Scientist: An arginine on one of the target's helices sits amid the site, between acidic and hydrophobic neighbours. The target is a ribosomal subunit interface protein from Alcaligenaceae, and the binder is a nanobody, both numbered sequentially.

Target: MQIQINTDSHIQSSTELRERATAIIQQELKHQQQHLTRVELHLSDVNSGKSGAADKRCLIEARPAGLNPLSAEHKAPDIQLAITEAARQLNRALNTAIAKANSK

Starting nanobody: QVQLQESGGGLVQAGGSLRLSCAASGSTSSIIDYGWYRQAPGKQRELVAVISNAGTAYADSVKGRFTISRDNAKNTVYLQMDSLRPEDTAVYYCNALVSRRGYEGYWGQGTQVTVSS

Predicted complex (target, then binder):
Amino acid sequence: MQIQINTDSHIQSSTELRERATAIIQQELKHQQQHLTRVELHLSDVNSGKSGAADKRCLIEARPAGLNPLSAEHKAPDIQLAITEAARQLNRALNTAIAKANSK
Amino acid sequence: QVQLQESGGGLVQAGGSLRLSCAASGSTSSIIDYGWYRQAPGKQRELVAVISNAGTAYADSVKGRFTISRDNAKNTVYLQMDSLRPEDTAVYYCNALVSRRGYEGYWGQGTQVTVSS
Repeated sequence: MQIQINTDSHIQSSTELRERATAIIQQELKHQQQHLTRVELHLSDVNSGKSGAADKRCLIEARPAGLNPLSAEHKAPDIQLAITEAARQLNRALNTAIAKANSK
Repeated sequence: QVQLQESGGGLVQAGGSLRLSCAASGSTSSIIDYGWYRQAPGKQRELVAVISNAGTAYADSVKGRFTISRDNAKNTVYLQMDSLRPEDTAVYYCNALVSRRGYEGYWGQGTQVTVSS
């Protein structure tokens, strides 16, 4: 599975951040590899101005084989939480879409 | 601003176990996760485990054999390595990811792990 990571101007990405994000995505989507060759992440910092606010956002986009494109997003105070929860939401959406396609 | 010191490496027979430790000092409140990396001679470094508030993640090559954990009171992260194989031979590095103006990684100097057949 290829993982493309895009950041907005408020997040300076680093090699280490990209490696962490890749490891999280590979783990959370490990059972979807037969359906996914590539996913795109969009990481952003949403200006909240409040301490403890959910100011990090992860949007994950996927084009699974034989299915319509899917996406999921999550906002959290930590970037690792935003990535992890968005990936879990995408995994659930994929499971639902696969089950629906199989029932046809 | 963050300093990391690894310990616990050494020589071990295949099938054996080691526990690595990484003590963090300095601006530790800005650390958002810890990672263990390894680098064998002539190979690229690889991330083998990460621990954050979101939980843990592992490389497939170590899953089920390695366990990352942390003790926040001691600012210390651990890597328990069980069922060691000769291919686990590498320098193991602790890395702390810090969130300030961006996401910066801080590295320890590494600890050698050698697994004999």

Colleague: That arginine is the target's R20. Every structure and binding outcome here comes from computation, not experiment. Each variant carries substitutions in the nanobody and is compared with the parent, the best design so far.

Scientist: N53 in CDR2 hydrogen-bonds to target D78. Is it correct to say that N53→D outperforms the parent?

Colleague: Incorrect; it is predicted to do far worse. No reliable binding pose emerges, probably because a hydrogen-bond donor becomes a negative charge facing another.

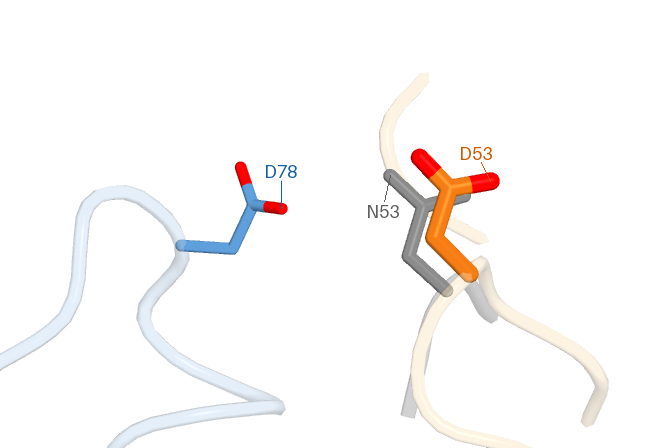
N53→D on the parent's pose near target D78, with the old side chain gray, the new one orange and target residues blue. These views use one predicted model apiece and draw its polar contacts as dashes; the text follows the consensus of the predictions, so the two can differ.

Scientist: G105 in CDR3 grazes target E16. If we make G105→N, do we lose affinity?

Colleague: Yes, predicted affinity falls sharply. The model cannot place the binder with confidence; asparagine may be too large here.

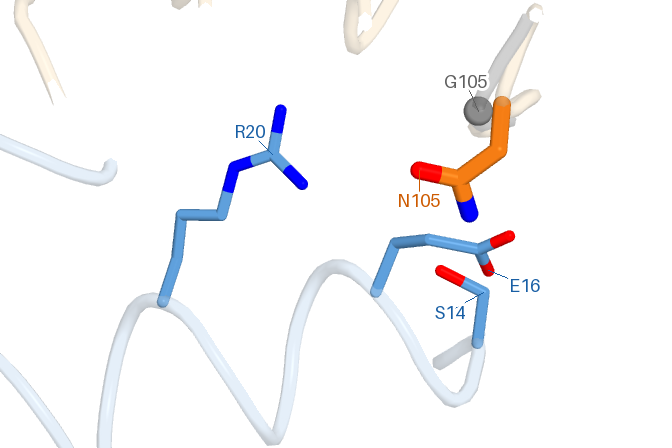
G105→N on the parent's pose, with target S14, E16 and R20.

Scientist: Take G105→L together with A57→L, in CDR2, where the alanine rests against target A23. Does this variant lose affinity?

Colleague: Yes, much is lost in the prediction, along with any dependable pose. Crowding is plausible, but this pair alone cannot tell us at which position.

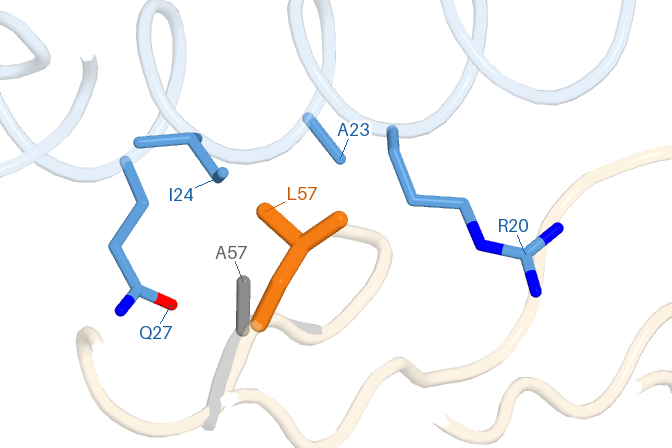
A57→L on the parent's pose, with target R20, A23, I24 and Q27.

Scientist: I32 in CDR1 lies against target Q80. Does I32→L reduce binding?

Colleague: No, it increases predicted binding, and this becomes the parent. Leucine touches the same glutamine, so the contacts don't explain the gain; its different branching may fit better.

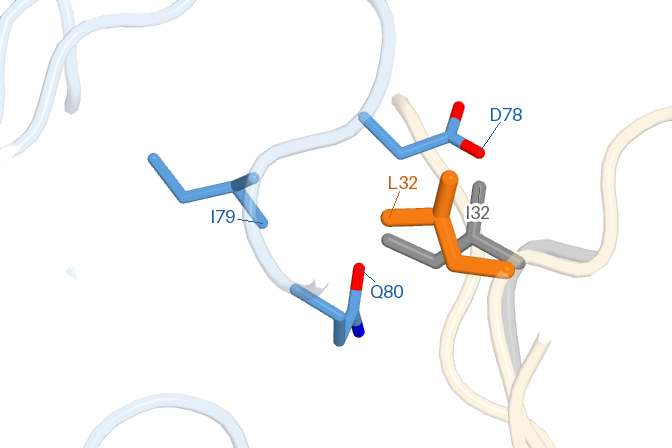
I32→L beside target D78, I79 and Q80.

Scientist: R100 in CDR3 has no lasting contact with the target. With R100→G, is binding tightened or loosened?

Colleague: Loosened, by the look of the prediction, and the pose becomes uncertain. No lost contact accounts for that, but glycine could make the loop too flexible.

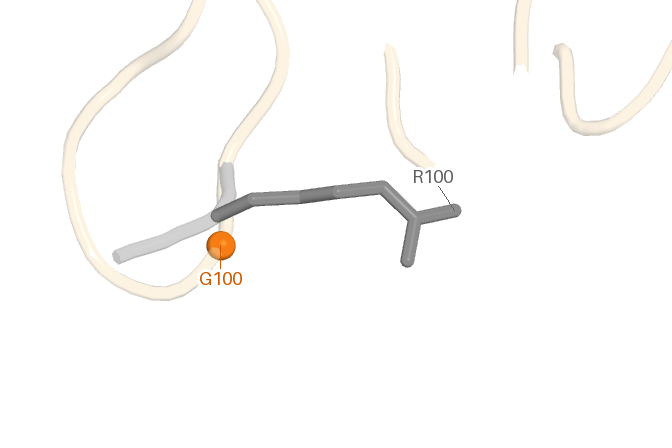
R100→G, with no target residue close enough to draw.

Scientist: A57 now touches target A23 and Q27. Would A57→L alone outperform the parent?

Colleague: It would, in the model, and we carry it forward. Leucine also reaches target I24, and that hydrophobic contact may outweigh two losses: binder L47 leaves target E19 and R20, and binder Y58 loses its backbone hydrogen bond to Q27. This suggests G105→L hurt the earlier pair.

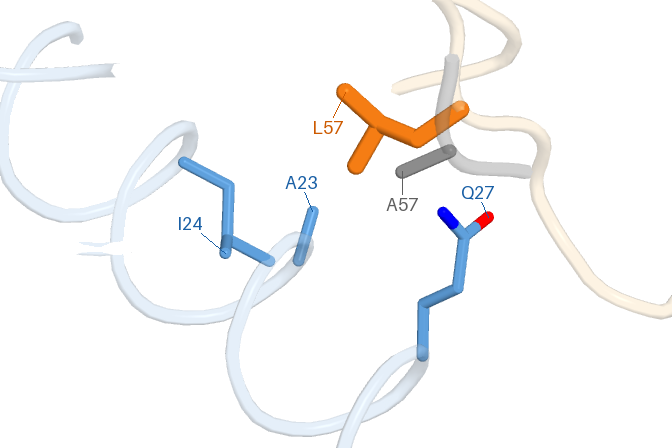
A57→L against target A23, I24 and Q27.

Scientist: R101 in CDR3 only brushes target I11 and Q12. If we make R101→T, do we lose affinity?

Colleague: No, predicted affinity is kept at about the same level, so the parent stays. A hydrogen bond forms between its backbone and that of target Q12, apparently with little net benefit.

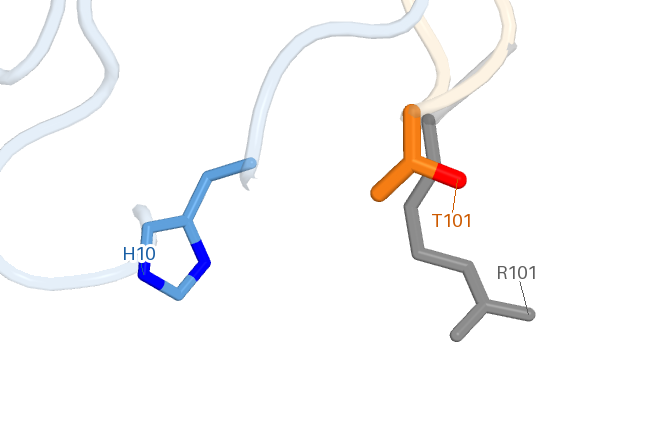
R101→T near target H10.

Scientist: L97 in CDR3 nestles against target E16, L17 and R20. Does the L97→D variant lose affinity?

Colleague: Yes, heavily, the model says, and it finds no convincing pose. Although R20 is near, aspartate probably sacrifices hydrophobic packing and buries a charge beside E16.

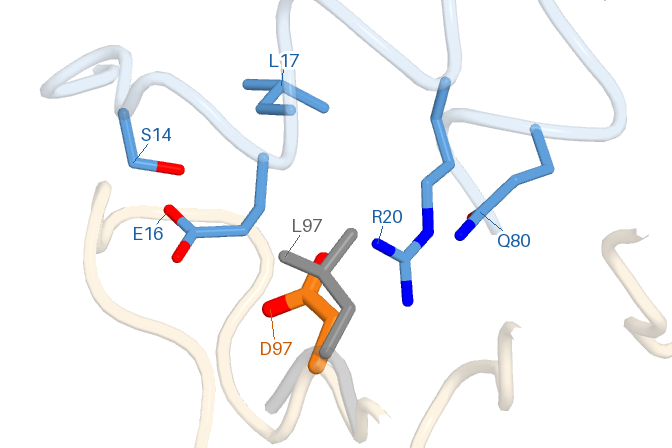
L97→D on the parent's pose, with target S14, E16, L17, R20 and Q80.

Scientist: G102 in CDR3 skims target Q12 and S14. Does G102→H reduce binding?

Colleague: Yes, it greatly reduces predicted binding, leaving no trustworthy pose. The loop may need glycine's backbone freedom, or lack room for a ring.

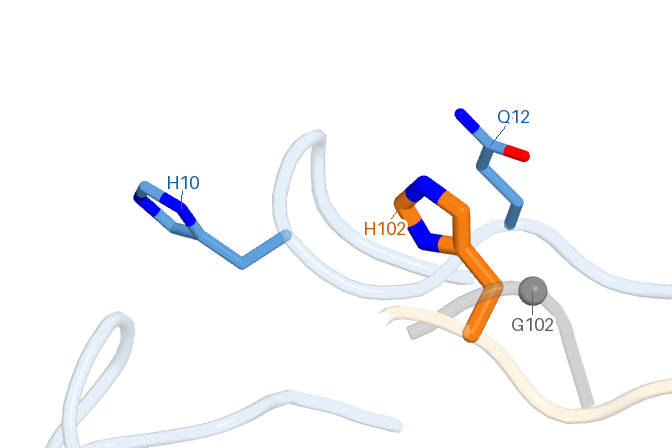
G102→H on the parent's pose, near target H10 and Q12.

Scientist: Back to R101, at the fringe of target I11 and Q12. With R101→Y, is binding tightened or loosened?

Colleague: Seemingly neither, as computed, and we keep arginine. Tyrosine finds no steady partner. With three such different side chains on par, this position probably contributes little.

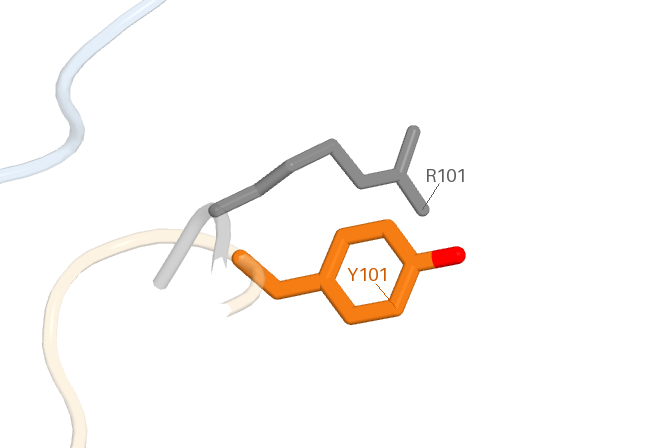
R101→Y, with no target residue within drawing range.

Scientist: D33 in CDR1 lies against target R20, forms a salt bridge with it and hydrogen-bonds to target Q80. Is it correct to say that D33→S outperforms the parent?

Colleague: Correct; it is predicted to bind better and becomes the parent. Serine hydrogen-bonds to both R20 and Q80, though binder S52 and A54 stop touching Q80. A small neutral group may be cheaper to bury while still serving both partners.

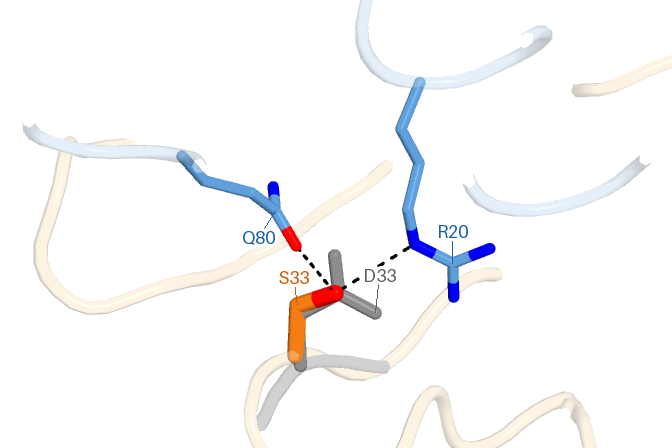
D33→S with target R20 and Q80.

Scientist: E104 in CDR3 makes no steady target contact. If we make E104→K, do we lose affinity?

Colleague: No, modelled affinity is about level, and the parent stands. Lysine finds no partner either, which probably explains why reversing the charge matters so little.

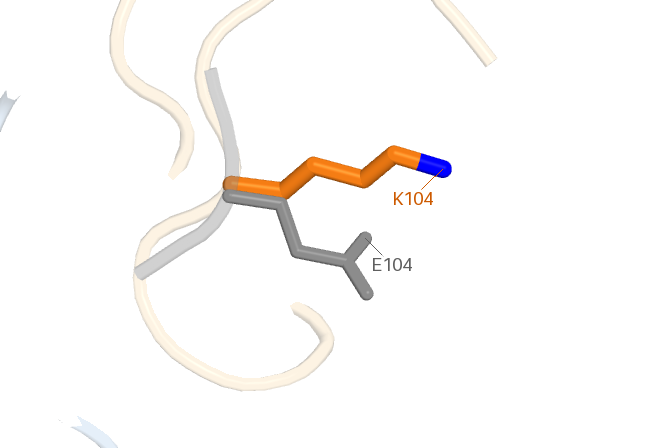
E104→K, with no target residue near enough to show.

Scientist: Y34 in CDR1 grazes target R20. Y103 in CDR3 sits against target I11, L17 and I79, with a backbone hydrogen bond to S14. Does a variant with Y34→F and Y103→R lose affinity?

Colleague: Yes, the predicted loss is large, with no settled pose. A charge in that hydrophobic patch is a plausible cause, but the two substitutions cannot be separated.

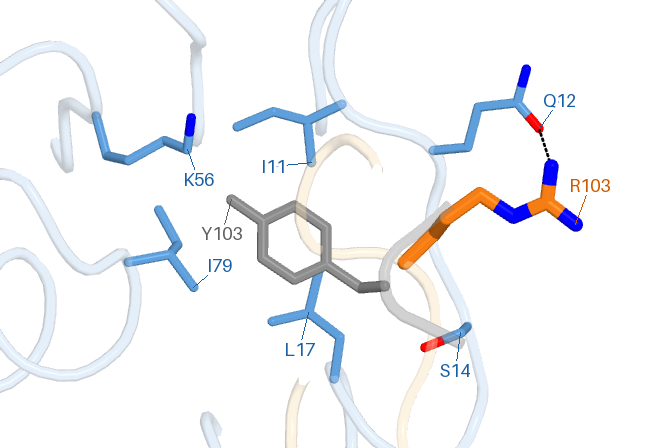
Y103→R with target I11, Q12, S14, L17, K56 and I79.

Scientist: Does Y103→W alone, at that same patch, reduce binding?

Colleague: Yes, predicted binding drops steeply, and the placement is again unreliable. Tryptophan is aromatic too, but its double ring may not fit.

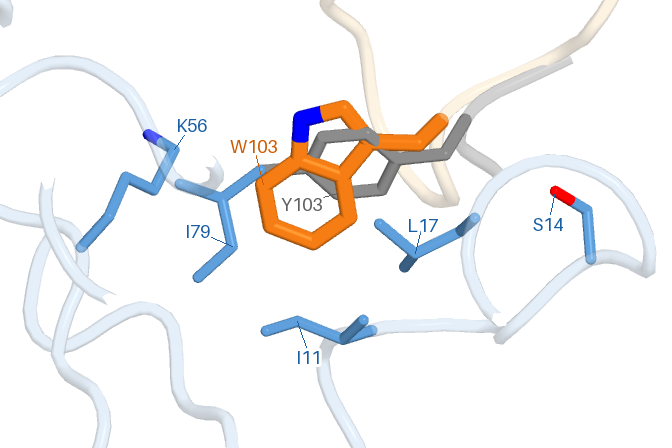
Y103→W with target I11, S14, L17, K56 and I79.

Scientist: A54 in CDR2 touches target L81 and T84. With A54→P, is binding tightened or loosened?

Colleague: Loosened, going by the model. Proline meets target Q80 and L81, while binder T56 loses its backbone hydrogen bond to target Q27. The rigid ring may reshape the loop.

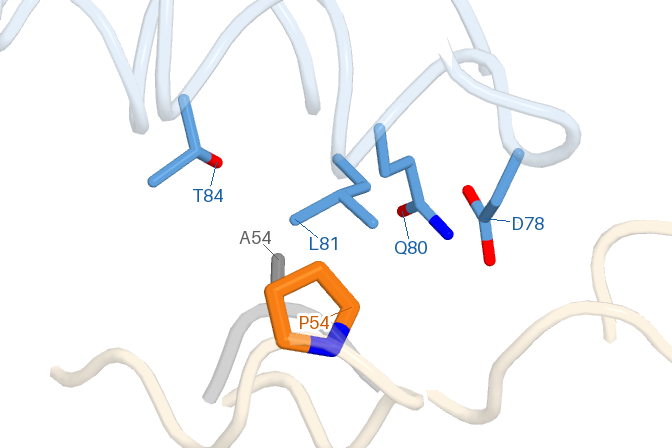
A54→P with target D78, Q80, L81 and T84.

Scientist: L57 covers target A23, I24 and Q27, and G105 still grazes target E16. Is it correct to say that L57→A with G105→S outperforms the parent?

Colleague: Correct, by prediction, and both carry forward. S105 lies against E16 and hydrogen-bonds to it, while binder W107 loses its own bond there. A57 keeps A23 and I24, and the earlier L47 and Y58 contacts return. Serine may be small enough to fit where asparagine was not, but neither substitution can take sole credit.

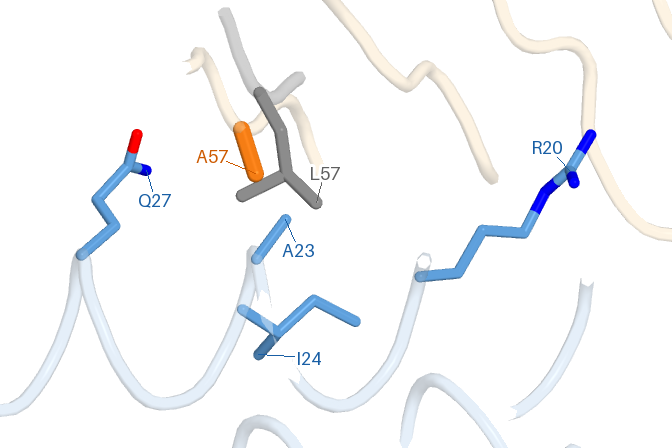
L57→A with target R20, A23, I24 and Q27.

Scientist: Y103 still holds target I11, L17 and I79, plus the backbone bond to S14. If we make Y103→F, do we lose affinity?

Colleague: Yes, predicted affinity falls. Phenylalanine keeps all those contacts and adds target K56, so they don't explain the drop. Tyrosine's hydroxyl may suit the patch's polar edge.

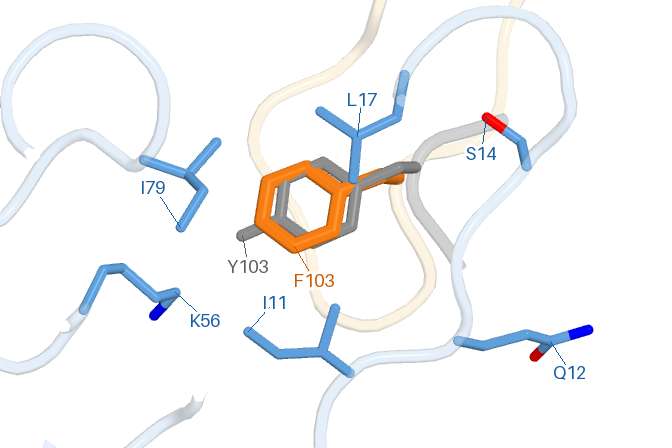
Y103→F with target I11, Q12, S14, L17, K56 and I79.

Scientist: Which design is best overall?

Colleague: The one carrying I32→L, D33→S and G105→S. It is predicted to bind far better than the start, with a confidently modelled interface.

Final nanobody: QVQLQESGGGLVQAGGSLRLSCAASGSTSSILSYGWYRQAPGKQRELVAVISNAGTAYADSVKGRFTISRDNAKNTVYLQMDSLRPEDTAVYYCNALVSRRGYESYWGQGTQVTVSS

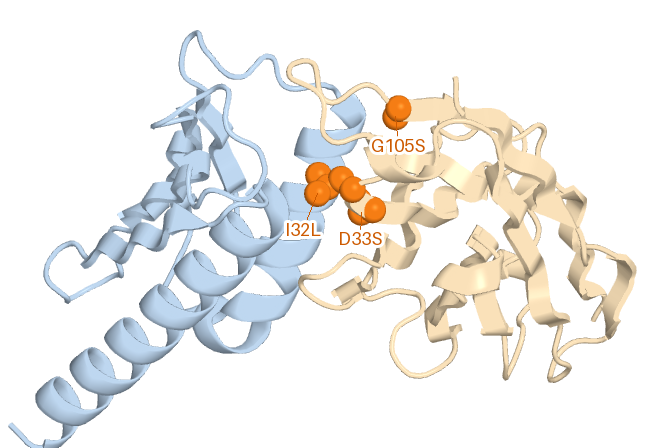
The final complex, with the target pale blue, the binder pale orange and side chains that differ from the start as orange spheres.

Scientist: So what does this target want from a binder?

Colleague: The predictions favor surrounding target R20 with hydrogen bonds from binder S33 and N95, and nonpolar packing from L47, V50 and L97. They favor tyrosine at 103 for the target's I11, L17 and I79 patch, and leucine at 32 beside Q80. Target E16 takes a hydrogen bond from binder S105 and a salt bridge from framework R45. Alanine or leucine at 57 can cover target A23 and I24, while binder T56 and Y58 make backbone bonds to Q27.

They disfavor aspartate at binder positions 53 and 97, near the target's acids, as well as larger side chains at 105, histidine at 102, proline at 54, glycine at 100 and other aromatics at 103. Positions 101 and 104 look tolerant.